Student: The target is an HPt domain-containing protein from Clostridium.

Target sequence: MKFRFICYTDAMIRLQGDNVLFFNLLKKFSESYVEYIKRIEFLINNSDYMEAYEVVHLIKGTAANLSMKSLEVVSEKLCYALSDADEVAIESYLVKFKREFQYVLDEIKEYLSVGGDL

Starting minibinder: SEEERIERLARELAEELRKAAVTYMKEGEPTDEELDAIARIVKEAGGSISRVVEKLESEDAVVFVQILAPVFARM

Modelled complex:
Amino acid sequence: MKFRFICYTDAMIRLQGDNVLFFNLLKKFSESYVEYIKRIEFLINNSDYMEAYEVVHLIKGTAANLSMKSLEVVSEKLCYALSDADEVAIESYLVKFKREFQYVLDEIKEYLSVGGDL
Amino acid sequence: SEEERIERLARELAEELRKAAVTYMKEGEPTDEELDAIARIVKEAGGSISRVVEKLESEDAVVFVQILAPVFARM
């Protein structure tokens, strides 16, 4: 398989070549974070923007450390929108955030299904 | 046994990650002492670190991901 949303080379530099660890971290990410979209949407729908910010900021940090650049960038933009309580920007970046998050999750699922073969 | 070793290291790692999580929430990063403790566990796990991480609860694994860079820099 070929990565489009996860930078394998960057991740290997960070993890000192431990691809088995990377496999298991991506597995944990896919298992642990899928519900965060539902939680983020719930919080935004209730105008709990500070709480939504904290969850999105967690995703931004995780994306950075797992070399998911597009998800990291859109997460940062959504964080700014939430911190400003800019409802128009929040709506726009939430759509983009969900899309980028799903792309990453689908790519992780493919990687796991081939047992980490590239 | 190796399985008992991995289970012990997973428990120890989870405990250190929970301490680091409290500091991370308050200070934005763990202390040097917390990072050193986590790095020592990762070093002791060696080639089995992926098996140790596999046994973590998802909440603890999230903290580990957040601090990967500073932990690995200490190794």

The structures and binding effects discussed here are all computed predictions, not measurements.

The first candidate makes V53Y and F64M in the binder, where V53 rests against target L21 and F64 against target L25. What happens?

Tutor: The predicted loss is large. No reliable bound arrangement emerges, so contacts cannot tell us which edit is responsible.

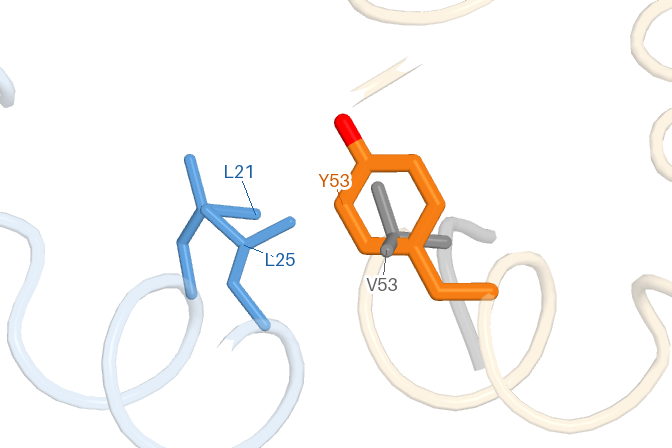
Binder edit V53Y near target L21 and L25, with the old side chain gray, the new one orange and target residues blue. In every panel, a dashed line is a polar contact in that particular model; a bond that most other predictions lack is treated as absent in the text.

Student: What about S58R with Q66R, in helix 4? Binder S58 grazes target S32, while Q66 lies against target L58 and hydrogen-bonds to its backbone and to T62.

Tutor: The pair is expected to hurt badly. R58 meets target S32, and R66 touches target L58 and G61, bonding to H57 and, through its own backbone, N65. Added bulk or positive charge may be unwelcome, but the edits are not separated.

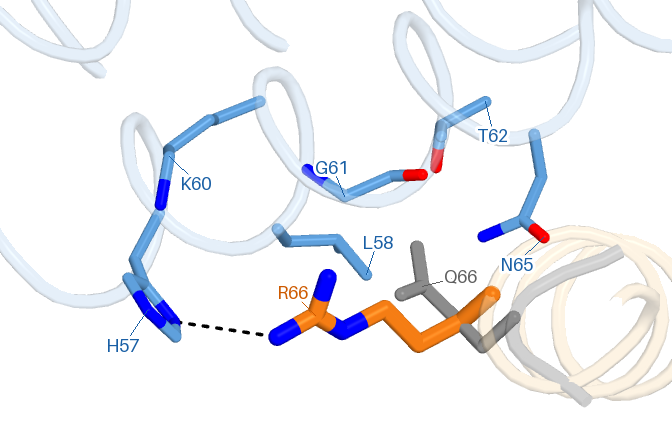
Q66R with target H57, L58, G61, T62 and N65.

Student: Binder F72, in helix 4, contacts target L15, Q16 and L21. How does F72L fare?

Tutor: It gives a predicted loss. Leucine only brushes target R14 and L15, and hydrogen bonds shift elsewhere. It probably cannot cover this largely nonpolar patch as the ring does.

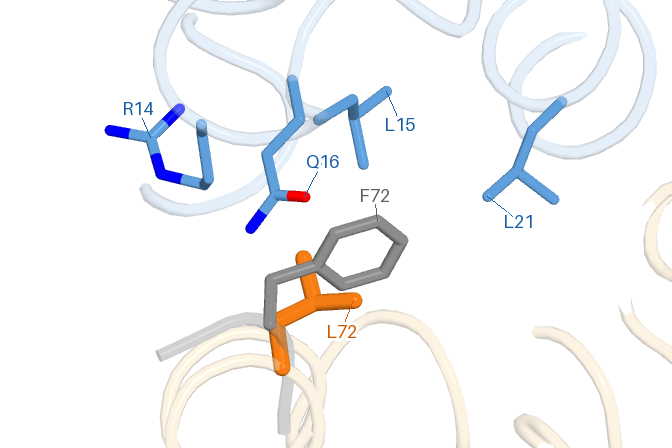
F72L with target R14, L15, Q16 and L21.

Student: And F64Y with F72Y, adding hydroxyls to the ring on target L25 and the ring on that same patch?

Tutor: This is expected to hurt. Y64 keeps target L25, but Y72 keeps only Q16, and binder Q66 loses its bond to target L58. A hydroxyl may sit poorly among leucines, though either edit could be responsible.

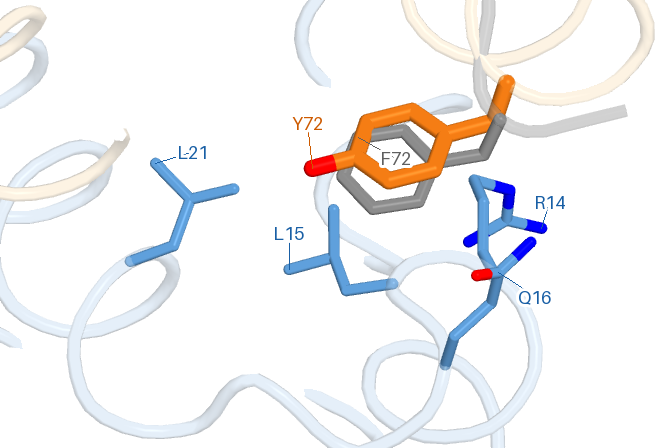
F72Y with target R14, L15, Q16 and L21.

Student: The backbone of binder L56, in a loop, hydrogen-bonds to target K28, and Q66 bonds to target L58 and T62. What do L56Y and Q66S do together?

Tutor: They bring a large predicted loss. The binder's placement becomes uncertain, leaving the cause unresolved.

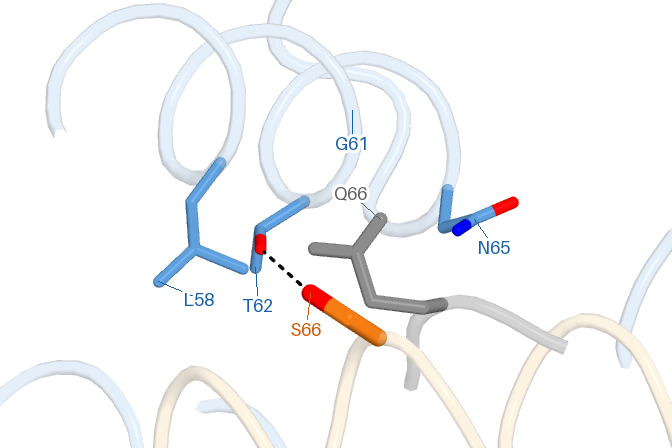
Q66S with target L58, G61, T62 and N65.

Student: Suppose F72I replaces the ring on target L15, Q16 and L21?

Tutor: A loss is predicted. Isoleucine merely skims target R14, and binder Q66 loses its hydrogen bonds while others form. As with leucine and tyrosine, the likely problem is poorer coverage of the target's leucines.

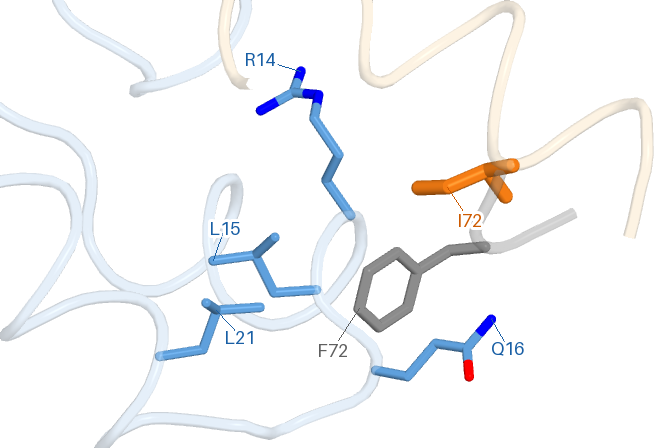
F72I with target R14, L15, Q16 and L21.

Student: Next come S50G and A69P. Binder S50, in helix 3, touches target V20 and L21 and bonds through its backbone to N24. A69, in helix 4, hardly reaches target N65.

Tutor: This is a predicted gain, and both edits enter the running best. G50 retains just the backbone bond, P69 settles against target N65, binder V53 gains target N24 and L25, and binder E54 gains N24. Helix 3 may sit closer, but neither edit can take sole credit.

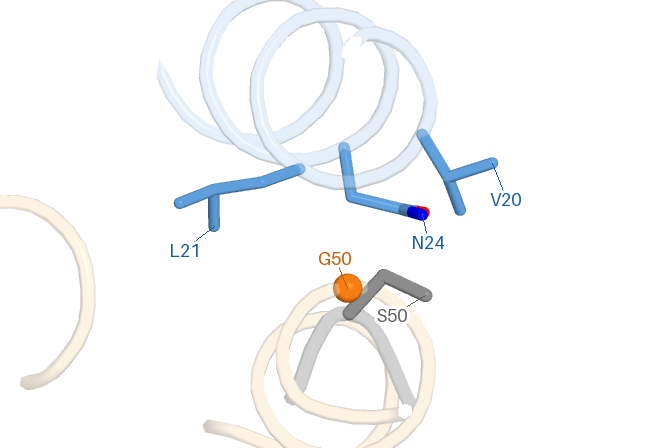
S50G with target V20, L21 and N24.

Student: Binder V53 now lies against target L21, N24 and L25. What does V53I do?

Tutor: It is expected to hurt greatly. Isoleucine keeps target L21 and N24 but loses L25, and binder E54 comes off N24. The space seems too tight for anything larger than valine, consistent with the earlier tyrosine candidate.

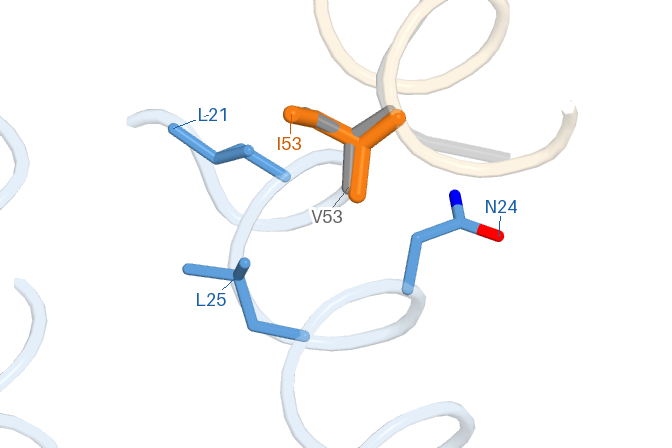
V53I with target L21, N24 and L25.

Student: How about L56Q, at the loop residue whose backbone bonds to target K28?

Tutor: The prediction is a large loss. That bond survives, but binder V53 leaves target L25, and binder S58 loses a hydrogen bond to target E31. Leucine may support the loop's shape and so position the neighboring helices.

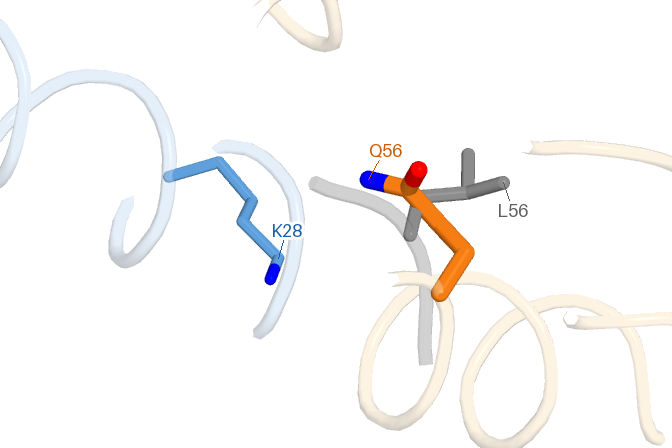
L56Q with target K28.

Student: Binder E54, in helix 3, touches target N24 and also bonds to K28 through its backbone. What follows from E54N?

Tutor: Predicted binding is essentially unchanged, so the running best stays. Asparagine keeps the backbone bond and adds a hydrogen bond to target K27, while several nearby contacts fall away. These changes may offset each other.

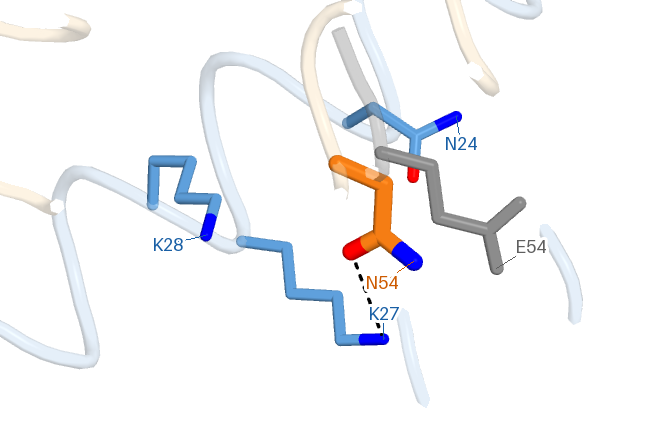
E54N with target N24, K27 and K28.

Student: And G50T with L56E, where the binder's backbone bonds to target N24 and K28 respectively?

Tutor: Together they are expected to hurt severely. There is no dependable bound structure to interpret, so crowding at 50 and a disturbed loop at 56 are only guesses.

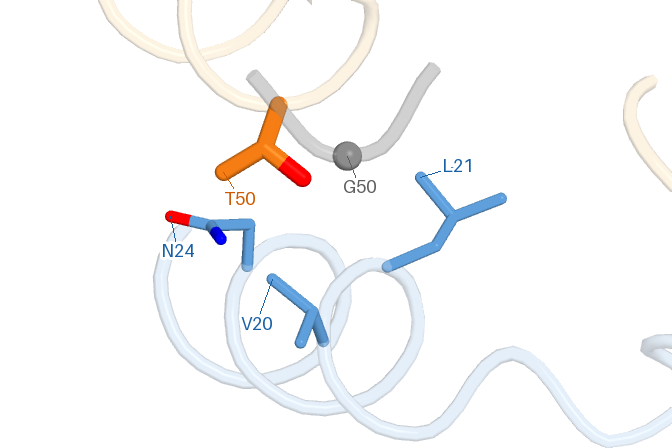
G50T with target V20, L21 and N24.

Student: Binder V65, in helix 4, contacts target L25, T62 and L66, and its backbone bonds to N65. What about V65A?

Tutor: That yields a large predicted gain and becomes the running best. Alanine sheds the packing but keeps the bond. Binder Y24 now hydrogen-bonds to target H57, and the backbone of binder V62 to target T62. A smaller side chain probably lets the helix seat better, and alanine also favors helices more than valine does.

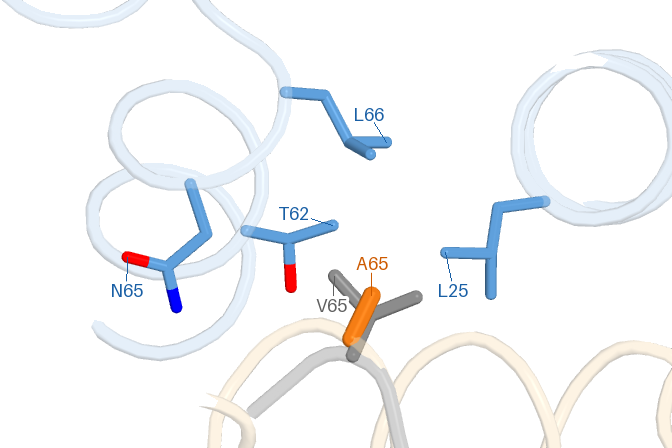
V65A with target L25, T62, N65 and L66.

Student: What does L56P do, at the loop's backbone link to target K28?

Tutor: A large loss is predicted. Proline makes no lasting target contact, and contacts shift across the interface. It lacks a backbone NH and restricts the loop's shape. Since glutamine also hurts with the bond intact, leucine itself probably matters.

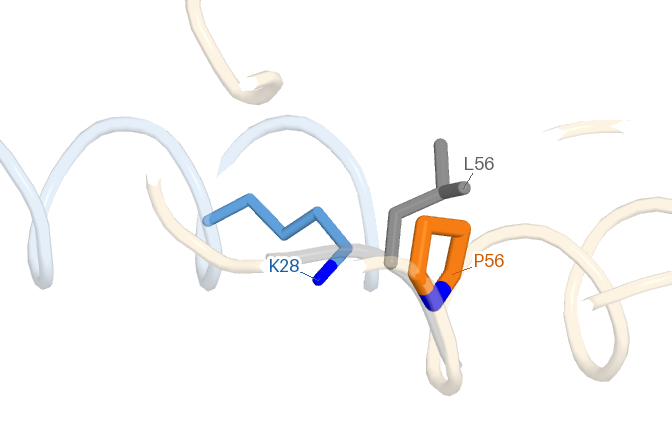
L56P with target K28.

Student: Binder Q66 now rests on target L58 and G61, with its backbone bonded to N65. How does Q66A fare?

Tutor: It is expected to help, and joins the running best. A66 keeps only the backbone bond. Binder M25 gains target V55 and L58, and binder A65 gains T62, although Y24 loses its bond to target H57. Trimming glutamine may make room for neighbors to pack.

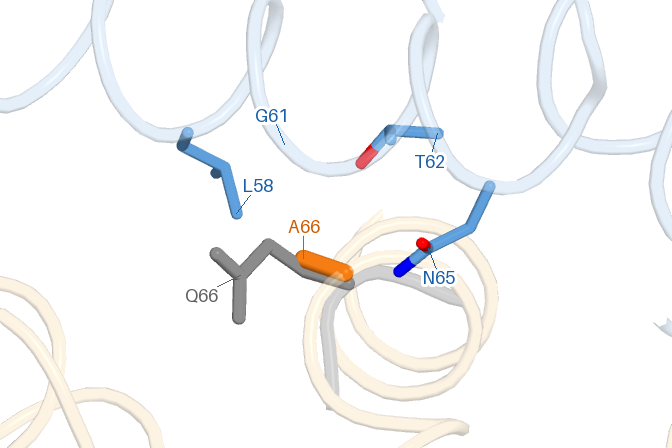
Q66A with target L58, G61, T62 and N65.

Student: Binder M25, in helix 1, lies against target E54, V55 and L58. What about M25R?

Tutor: The prediction is about level, and methionine stays. Arginine touches only target E54, whose opposite charge may compensate for the lost nonpolar contact.

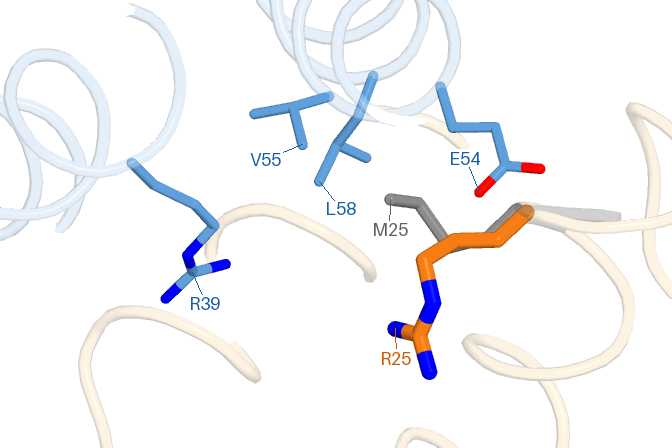
M25R with target R39, E54, V55 and L58.

Student: And E54D, at the binder glutamate that touches target N24 and bonds through its backbone to K28?

Tutor: No real change is expected, so it is not carried forward. Aspartate keeps both contacts and adds a salt bridge to target K27, while binder S58 trades its bond to target E31 for packing. The bridge may be too exposed to water to add much.

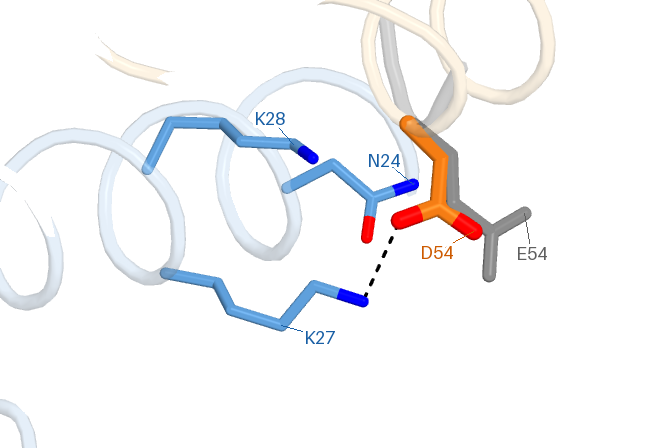
E54D with target N24, K27 and K28.

Student: Which candidate is best overall?

Tutor: The one carrying S50G, V65A, Q66A and A69P, a large predicted gain over the start with a confidently modelled interface.

Its sequence: SEEERIERLARELAEELRKAAVTYMKEGEPTDEELDAIARIVKEAGGSIGRVVEKLESEDAVVFAAILPPVFARM

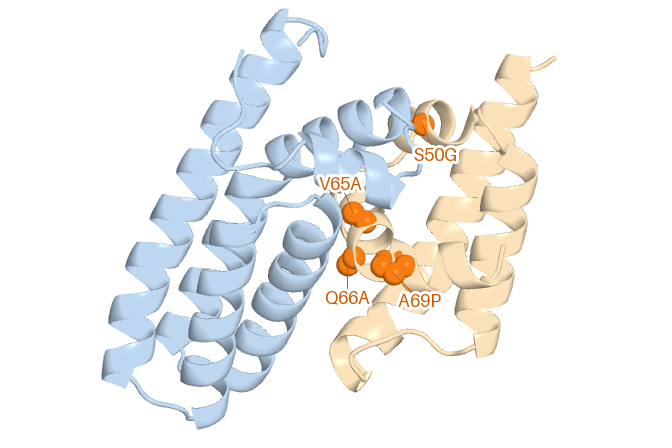
The whole final complex, with the target pale blue, the binder pale orange and side chains that differ from the start as orange spheres.

Student: So what does this target want from a binder?

Tutor: The predictions favor close-fitting helices held by nonpolar packing and backbone hydrogen bonds. Binder helix 3 places V53 against target L21, N24 and L25, while the backbones of binder G50, E54 and L56 bond to target N24 or K28. In helix 4, binder V62 contacts target F29, Y36, L58 and T62, and F72 covers target L15.

They favor small alanines at binder 65 and 66, beside target N65, and glycine at 50 paired with proline at 69. They also favor keeping valine at 53, leucine at 56 and phenylalanine at 72. Binder positions 25 and 54 tolerate the polar replacements tried, without benefit. They argue against extra bulk at 53, polar residues or proline at 56, aliphatic replacements at 72, and paired arginines at 58 and 66.